Designing a Nanobody against a Tryptophan Repeat Gene Family Protein from *Psylliodes chrysocephalus*

The target was a tryptophan repeat gene family protein from *Psylliodes chrysocephalus*, and the sequence used may be one domain of it: MSCQNVWNQISISPVITEEFIIFFQQEVNWDLICRYQKLSLDFMRTYLNRVNWSVVSKYQVLSEKFIDEFKENLDWEYICKYQKLSRDFMKNHKGYLHEDNVELYQYINDDFLAEIRN
The binder was a nanobody of 124 residues, which began as: QVQLQESGGGLVQAGGSLRLSCAASGRTSSLSAMGWFRQAPGKEREFVAAVRGSTGKTYYADSVKGRFTISRDNAKNTVFLQMNSLKPEDTAVYYCAGIDDEAGLVYPEAWAYWGKGTQVTVSS

Predicted starting complex, target first:
């Protein structure tokens, strides 16, 4: 078993902590960390150059404040599909929205859709 | 009060095609969208496709994009689901549904009106 295969197994483990990830940050598989570990928002902010932002957009639970802070890094197709967005937040981010995923996955109505399409 | 009635289900070989129909009757002018859900045994009811009445825009689950086509006969309040390139995993009871106040098309709880369902079985 290669060293990387061991580190991949460790990276998906449910028992590792953020402190463990920090100590072994050169060894862990950051794509697997972003997919399988529950990461705090401050952790992701601190390691913004390590995290895979597309994977974060899909698998992590993000606040609207965090999404706004990192709006240029995040994958908006995944944000609109996998994150819960308020209508006010979506109104304020119209240029970022993935239209089909908003219509399929977010809690909206016809009045809201008419408003954001203009 | 809207009533929905599906037809066109049946048994088909993998790779084959079926066309489902759903006729809406009653206060059909209240519907903002019509669509299809499906439920395989032991699974939750899942979104398949929808058409929005006001714009005619169509929506599809990722698992059926490119294979299924939803259409609507505006004069008769009938929607159709053309299912091509069928696979065994498409086997399910297919339900027609109607929504008069939307809260995300993929969520069954947002849909107010439901047909009784029609069985589609795709054999290998």
């Amino acid at each position: 078993m290669s060293c990387q295969n061991v580190w991949n197994q460790i990276s998906i483990s449910p028992v590792i902590t953020e402190e463990f990830i920090i100590f072994f940050q050169q060894e862990v598989n950051w794509d697997l960390i972003c997919r399988y570990q529950k990461l705090s928002l401050d952790f992701m902010r601190t390691y913004l150059n390590r995290v895979n932002w597309s994977v974060v957009s899909k698998y992590q639970v993000l606040s609207e404040k965090f999404i706004d802070e990192f709006k240029e890094n995040l994958d908006w197709e995944y944000i609109c599909k996998y994150q819960k967005l308020s209508r006010d937040f979506m109104k304020n981010h119209k240029g970022y929205l993935h239209e089909d995923n908003v219509e399929l996955y977010q809690y909206i109505n016809d009045d809201f859709l008419a408003e954001i399409r203009n | 009060q809207v009533q929905l009635q599906e037809s066109g289900g049946g048994l088909v070989q993998a790779g084959g095609s079926l066309r489902l129909s759903c006729a809406a009757s009653g206060r059909t002018s209240s519907l903002s969208a019509m669509g299809w859900f499906r439920q395989a045994p032991g699974k939750e009811r899942e979104f398949v496709a929808a058409v929005r009445g006001s714009t005619g825009k169509t929506y599809y689950a990722d698992s059926v994009k490119g294979r299924f086509t939803i259409s609507r006969d505006n004069a008769k309040n009938t929607v159709f689901l053309q299912m091509n390139s069928l696979k065994p995993e498409d086997t399910a009871v297919y339900y027609c549904a109607g929504i008069d106040d939307e809260a995300g098309l993929v969520y069954p709880e947002a849909w107010a009106y439901w047909g009784k369902g029609t069985q589609v079985t795709v054999s290998s």
Every structure and every verdict on binding given here was computed from predicted models, and nothing was measured in the laboratory.

The first round combined three mutations: arginine in place of Lys57, proline in place of Gly104 and leucine in place of Glu109. The model's call: worse. Lys57, in CDR2, had formed salt bridges with the target's Asp100 and Glu103, although it also lay near the like-charged Arg117. Gly104, in CDR3, had made a backbone hydrogen bond with the target's Gln106, while Glu109 had only grazed the target's Tyr107. The variant could not be placed on the target with any confidence, so its new contacts could not be read. Proline has no backbone N-H to offer and stiffens a chain, which may have disturbed the loop, but the three mutations were never separated. The starting design remained the current lead.

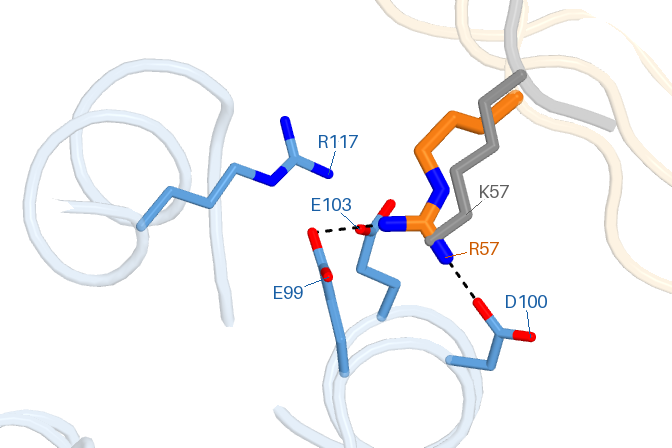
Arginine in place of Lys57, with the old side chain in gray, the new one in orange and the target's Glu99, Asp100, Glu103 and Arg117 in blue. In every panel, a dashed line is a polar contact in that particular model; a bond that most other predictions lack is treated as absent in the text.

The second round placed leucine at Gly53, histidine at Tyr59 and tyrosine at Glu102. In this variant, the interaction with the target was predicted to be strengthened. Position 53, in CDR2, had no steady contact with the target before or after. His59, also in CDR2, kept the hydrogen bond to the target's Glu103 and the packing on Glu103 and Leu104, and added packing on Asp100. In CDR3, Glu102 had packed on the target's Asn109, whereas Tyr102 packed on its Tyr107. Exchanging a charged side chain for an aromatic one plausibly suited that aromatic neighbor, but the gain belonged to all three mutations together. Arg52 also gained a salt bridge with Glu103. This variant became the current lead.

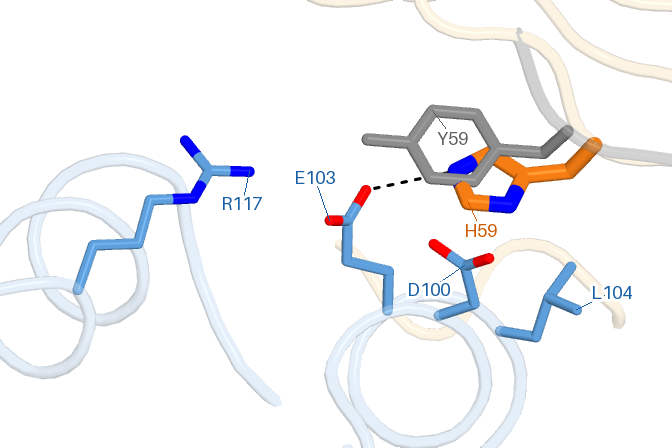
Histidine in place of Tyr59, shown with the target's Asp100, Glu103, Leu104 and Arg117.

The third round introduced glutamate in place of Lys57, glutamine in place of Asp101 and glycine in place of Leu105. Given these mutations, the model would expect binding that was greatly diminished. Lys57 had been paired with the target's Asp100 and Glu103. Asp101, in CDR3, had stood near the like-charged Asp110, and Leu105, in the same loop, had packed on Leu104 while its backbone bonded to Glu103 and Leu104. No reliable placement of the variant emerged. A likely contributor was the reversed charge at position 57, which would set glutamate against two acidic residues. The current lead was unchanged.

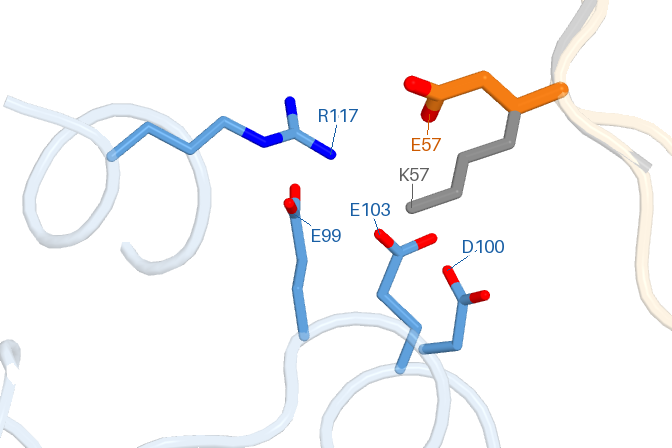
Glutamate in place of Lys57, with the variant laid onto the earlier design's pose, near the target's Glu99, Asp100, Glu103 and Arg117.

In the fourth round, tryptophan replaced Arg52, asparagine replaced Asp100 of the binder, and arginine replaced Gly104. The variant was thought to be less able to bind the target. Arg52, in CDR2, had formed salt bridges with the target's Glu103 and Asp110; Trp52 instead packed on Ile108, Asn109 and Asp110. The binder's Asp100, in CDR3, had touched the target only lightly, and Asn100 made no steady contact. Gly104 had given backbone hydrogen bonds to Glu103 and Gln106, which were replaced by Arg104's packing on Lys84, Tyr105, Gln106 and Tyr107. New packing thus came at the expense of polar contacts, and an uncharged tryptophan could not restore arginine's pairing with two acids. Salt bridges made by Lys57 and Asp62 were also lost. The lead stayed in place.

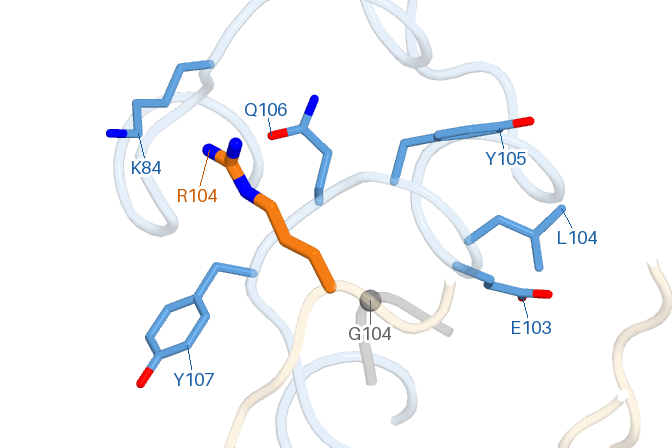
Arginine in place of Gly104, shown with the target's Lys84, Glu103, Leu104, Tyr105, Gln106 and Tyr107.

The fifth round paired aspartate in place of Ser32 with alanine in place of Tyr102. Basically, the pair was predicted to push binding downward. Ser32, in CDR1, had made a hydrogen bond to the target's Asp110; Asp32 put a second negative charge beside it, a probable source of repulsion. In CDR3, Tyr102 had packed on the target's Tyr107, while Ala102 made only slight contact with Ile108, Asn109 and Asp110. Two further hydrogen bonds, from the backbone of Leu105 to Glu103 and from Glu109 to Tyr107, also disappeared. The share of each mutation could not be determined, and the current lead was kept.

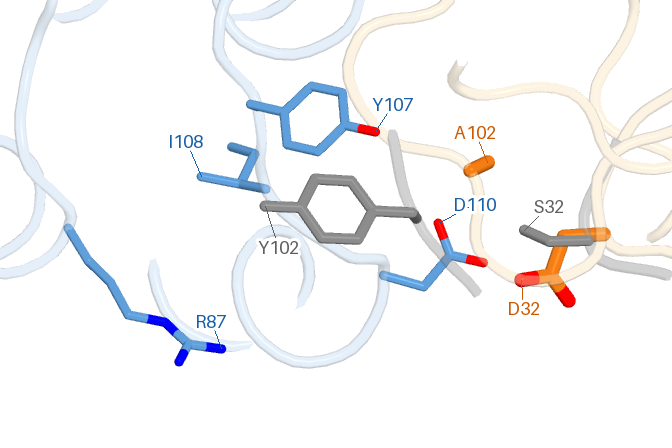
Alanine in place of Tyr102 and aspartate in place of Ser32, near the target's Arg87, Tyr107, Ile108 and Asp110.

The sixth round put lysine at Arg52, asparagine at Lys57 and glycine at the binder's Tyr107. The model's call: far worse. Arg52 and Lys57 had supplied the salt bridges to the target's Asp100, Glu103 and Asp110. The binder's Tyr107, in CDR3, had hydrogen-bonded through its side chain to the backbone of the target's Tyr105 and had packed on the target's Tyr105 and Tyr107. The model gave no dependable pose for the variant. Glycine has no side chain with which to replace those tyrosine contacts, which may explain part of the fall. The lead did not change.

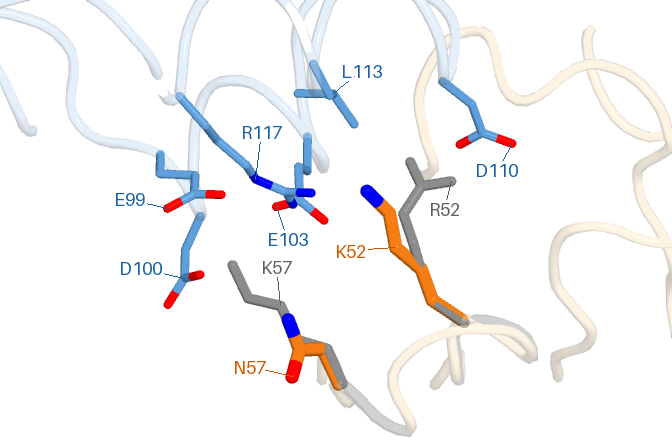
Lysine in place of Arg52 and asparagine in place of Lys57, laid onto the earlier design's pose, with the target's Glu99, Asp100, Glu103, Asp110, Leu113 and Arg117.

The seventh round joined isoleucine in place of Arg52 to asparagine in place of Leu105. In this variant, the interaction with the target was predicted to be severely weakened. Arg52 had bridged the target's Glu103 and Asp110, and Leu105 had packed on Leu104 beneath its backbone hydrogen bonds. Again the complex could not be modelled with confidence. Isoleucine carries no charge to pair with the two acids, and this loss probably mattered, though the effect of asparagine could not be separated from it. The same lead went forward.

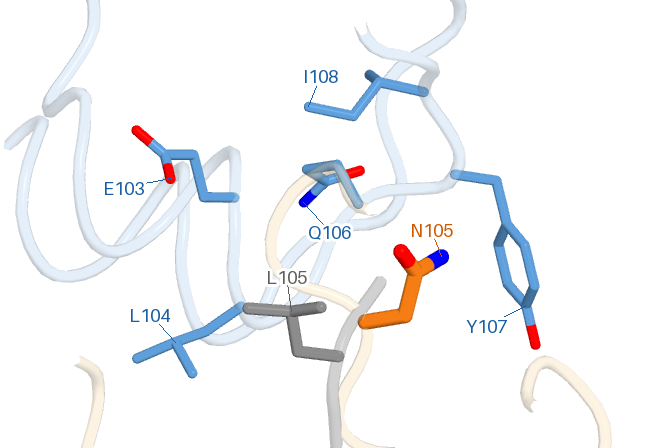
Asparagine in place of Leu105, laid onto the earlier design's pose, with the target's Glu103, Leu104, Gln106, Tyr107 and Ile108.

The eighth round combined arginine in place of Lys57, proline in place of Asp101 and lysine in place of the binder's Tyr107. Given these mutations, the model would expect binding that was sharply diminished. The parent contacts at stake were Lys57's salt bridges with the target's Asp100 and Glu103, and the binder Tyr107's packing on Tyr105 and Tyr107. Asp101 had merely stood near the like-charged Asp110. No trustworthy pose was available to show what replaced them. Lysine lacks the aromatic ring of tyrosine, a plausible loss beside two target tyrosines. Arginine at position 57 had again arrived in company, so its own effect stayed unknown. The current lead held.

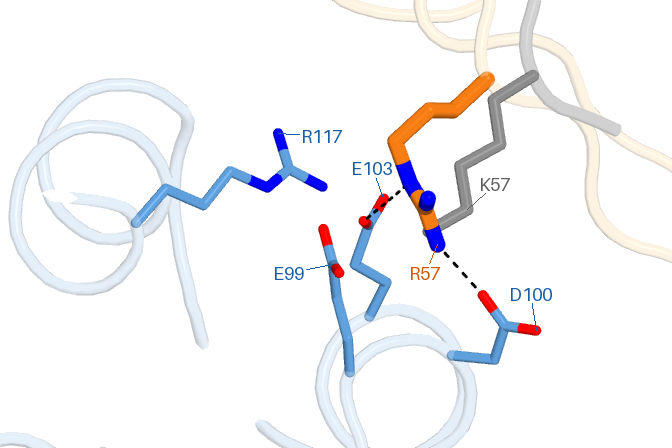
Arginine in place of Lys57, shown with the target's Glu99, Asp100, Glu103 and Arg117.

The ninth round placed arginine at Tyr102 and leucine at the binder's Tyr107. This variant was thought to be less able to bind the target. Arg102 still packed on the target's Tyr107, as Tyr102 had. Leu107 also packed there, but the packing on the target's Tyr105 and the hydrogen bond to its backbone were gone. Leucine has no hydroxyl group with which to make such a bond, which probably accounted for some of the decline. Glu109's hydrogen bond to the target's Tyr107 was lost as well. The lead was retained.

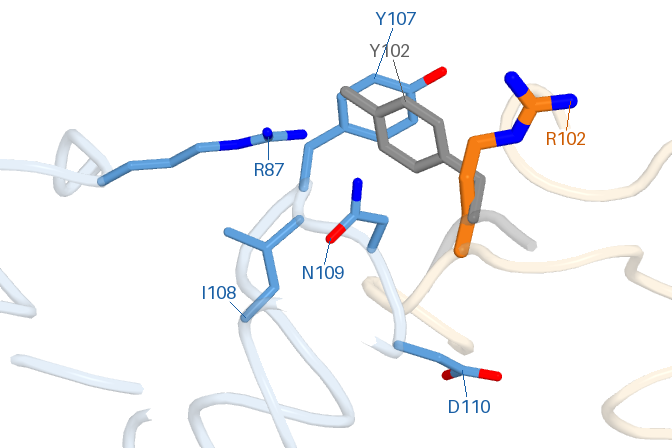
Arginine in place of Tyr102, near the target's Arg87, Tyr107, Ile108, Asn109 and Asp110.

The tenth round tested a single mutation, glycine in place of Ala103 in CDR3. Basically, it was predicted to push binding upward. Ala103 had packed on the target's Ile108 and formed a backbone hydrogen bond with it; Gly103 kept the hydrogen bond without the packing. Elsewhere, Arg52 now packed on Leu113, Tyr102 on Asn109 and Leu105 on Glu103, although Gly104 lost its backbone bond to Glu103. Glycine's small size may have let the loop settle more favorably. Because the mutation was made alone, the predicted gain could be assigned to it, and the variant became the current lead.

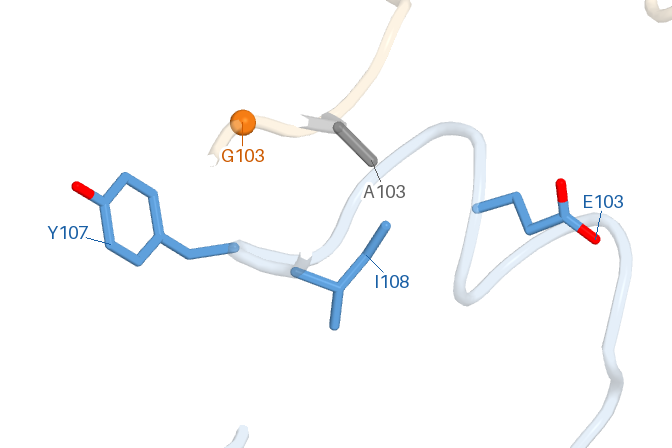
Glycine in place of Ala103, shown with the target's Glu103, Tyr107 and Ile108.

The eleventh round exchanged Tyr102 for glutamate and Gly103 for phenylalanine. The model's call: worse. Tyr102 had by now packed on the target's Arg87, Tyr107, Ile108 and Asn109. Glu102 gave up that broad packing for a salt bridge with Arg87. Phe103 preserved the backbone hydrogen bond with Ile108 and packed on Ile108 and Leu113. One charge pair was perhaps a poor exchange for the wider contact of tyrosine, but the bulk added at position 103 could also have contributed. The lead was not replaced.

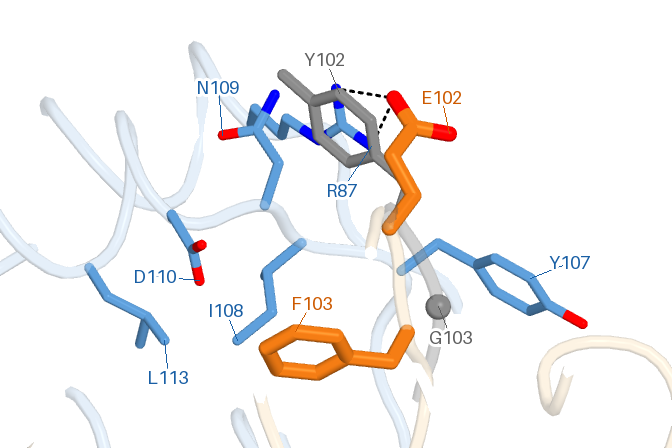
Phenylalanine in place of Gly103 and glutamate in place of Tyr102, near the target's Arg87, Tyr107, Ile108, Asn109, Asp110 and Leu113.

The twelfth round changed the same two positions, to aspartate at Tyr102 and tryptophan at Gly103. In this variant, the interaction with the target was predicted to be weakened. Asp102 packed only on the target's Asn109 and lay near the like-charged Asp110, an unfavorable pairing in principle. Trp103 packed on Tyr107, but the backbone hydrogen bond with Ile108 was lost. His59 and Leu105 also surrendered contacts. As before, the two mutations could not be told apart, and the current lead stood.

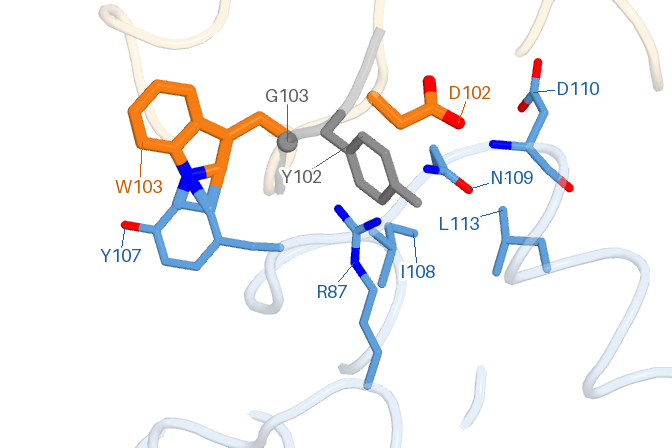
Aspartate in place of Tyr102 and tryptophan in place of Gly103, with the target's Arg87, Tyr107, Ile108, Asn109, Asp110 and Leu113.

The thirteenth round made one mutation, leucine in place of Tyr102. Given this mutation, the model would expect binding that was essentially unaltered. Leu102 kept the packing on the target's Ile108 and Asn109 but lost that on Arg87 and Tyr107, while the binder's Tyr107 regained packing on the target's Tyr107. Leucine, though not aromatic, is still a sizable hydrophobic residue, which may be why it served about as well. With no predicted advantage, it was not carried forward.

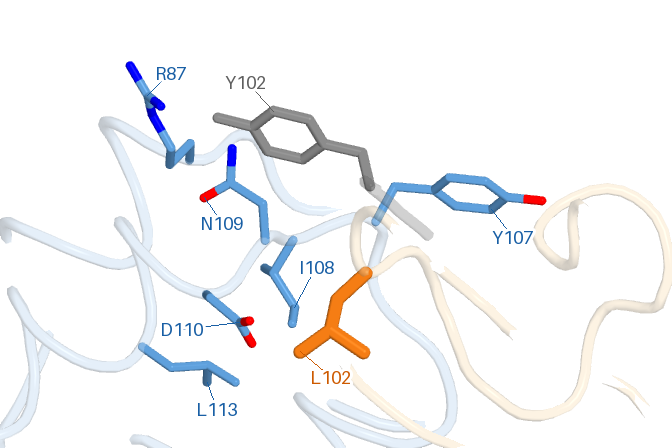
Leucine in place of Tyr102, shown with the target's Arg87, Tyr107, Ile108, Asn109, Asp110 and Leu113.

The fourteenth round put serine at Asp101 and tryptophan at Tyr102. The variant was thought to be better able to bind the target. Ser101 touched Ile108 and Asn109 as lightly as Asp101 had. Trp102 kept all of Tyr102's packing, on the target's Arg87, Tyr107, Ile108 and Asn109, and extended it to Phe112. The larger aromatic surface was a reasonable explanation, although the loss of a negative charge at position 101 may have helped too. This variant became the current lead.

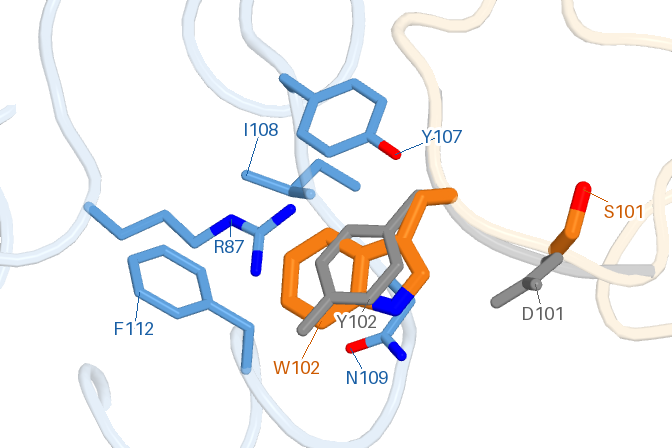
Tryptophan in place of Tyr102 and serine in place of Asp101, near the target's Arg87, Tyr107, Ile108, Asn109 and Phe112.

The fifteenth round introduced isoleucine in place of Thr55 and serine in place of Gly103. Basically, the pair was predicted to push binding far downward. At position 55, in CDR2, both residues made the same faint contact with the target's Arg117. At position 103, the backbone hydrogen bond with Ile108 gave way to slight contacts with Gln106, Tyr107 and Ile108. That lost bond was the clearest change, yet it seemed a small cause for so large a predicted fall. The lead was unaffected.

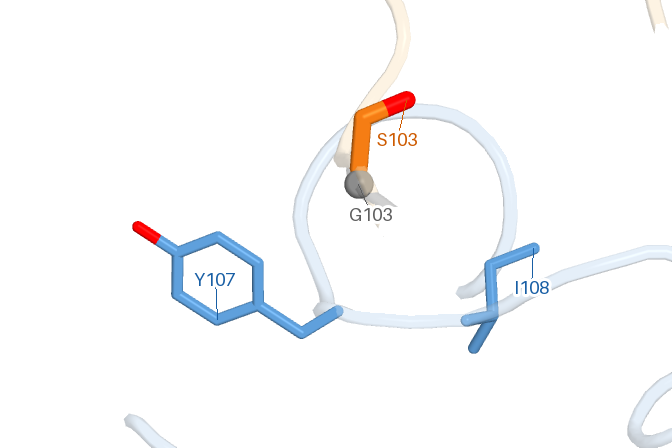
Serine in place of Gly103, shown with the target's Tyr107 and Ile108.

The sixteenth round set proline at Ser32, serine at Gly103 and threonine at Val106. The model's call: far worse. Pro32 lost the light contact that Ser32 had made with the target's Asp110. Ser103 hydrogen-bonded through its side chain to the backbone of Gln106 and packed on Ile108, but its own backbone bond with Ile108 was missing. Thr106, in CDR3, preserved Val106's packing on Leu104 and Tyr105 and its backbone bond with Leu104, and added a side-chain bond to that residue's backbone. Arg52 lost its salt bridge with Asp110, which may have cost charge pairing. The contacts did not fully explain the size of the fall, and the lead from the fourteenth round remained.

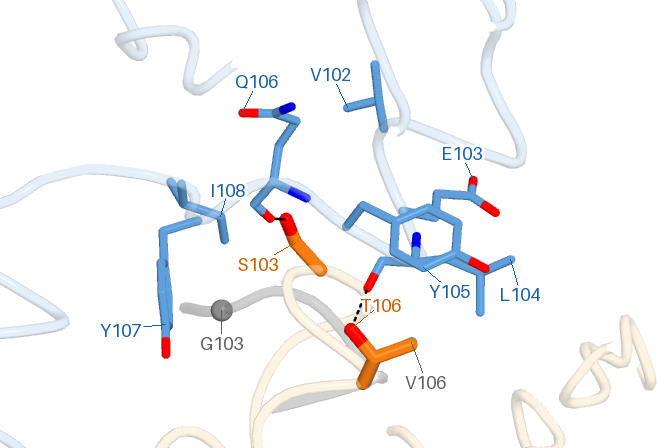
Threonine in place of Val106 and serine in place of Gly103, with the old binder laid onto the new pose, near the target's Val102, Glu103, Leu104, Tyr105, Gln106, Tyr107 and Ile108.

That lead was therefore the best design overall, and it was predicted to bind far better than the starting one, through an interface modelled with moderate confidence. It carried Leu53, His59, Ser101, Trp102 and Gly103: QVQLQESGGGLVQAGGSLRLSCAASGRTSSLSAMGWFRQAPGKEREFVAAVRLSTGKTHYADSVKGRFTISRDNAKNTVFLQMNSLKPEDTAVYYCAGIDSWGGLVYPEAWAYWGKGTQVTVSS

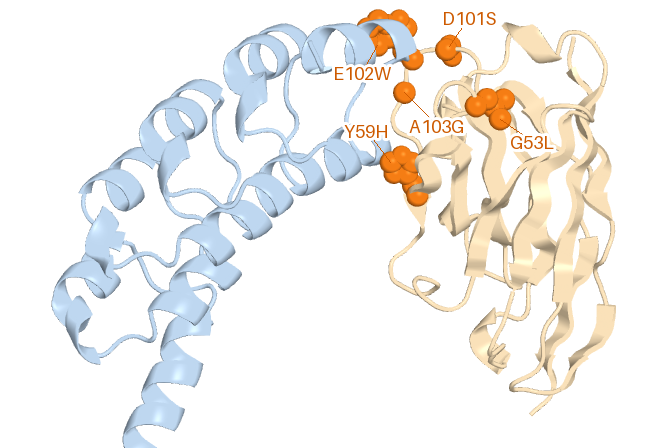
The whole final complex, with the target in pale blue, the binder in pale orange and the side chains that differ from the start as orange spheres.

Taken together, the predictions favored a binder that met two different surfaces of this target. Toward the acidic residues Glu99, Asp100, Glu103 and Asp110, they favored positive charge from CDR2, with arginine at position 52 and lysine at position 57. Every replacement tried at either position accompanied a predicted loss, though always alongside other mutations, so even the conservative exchanges were not individually ruled out. Histidine at position 59 was compatible with the same acidic patch. Added negative charge facing it was best avoided.

Toward the target's Tyr107, Ile108, Asn109 and Phe112, the predictions favored a large hydrophobic side chain at position 102. Tryptophan appeared in the best design, and leucine alone matched tyrosine, whereas alanine, arginine, glutamate and aspartate all appeared in weaker combinations. Glycine was favored at position 103: it improved on alanine when tested alone, and serine, phenylalanine and tryptophan appeared only in variants that fared worse. Glycine at 104, leucine at 105 and tyrosine at 107 also seemed worth keeping, for their backbone bonds, packing on Leu104, and contacts with the target's Tyr105, respectively. Their replacements, too, were tested only in combination, so these remained cautious preferences rather than settled rules.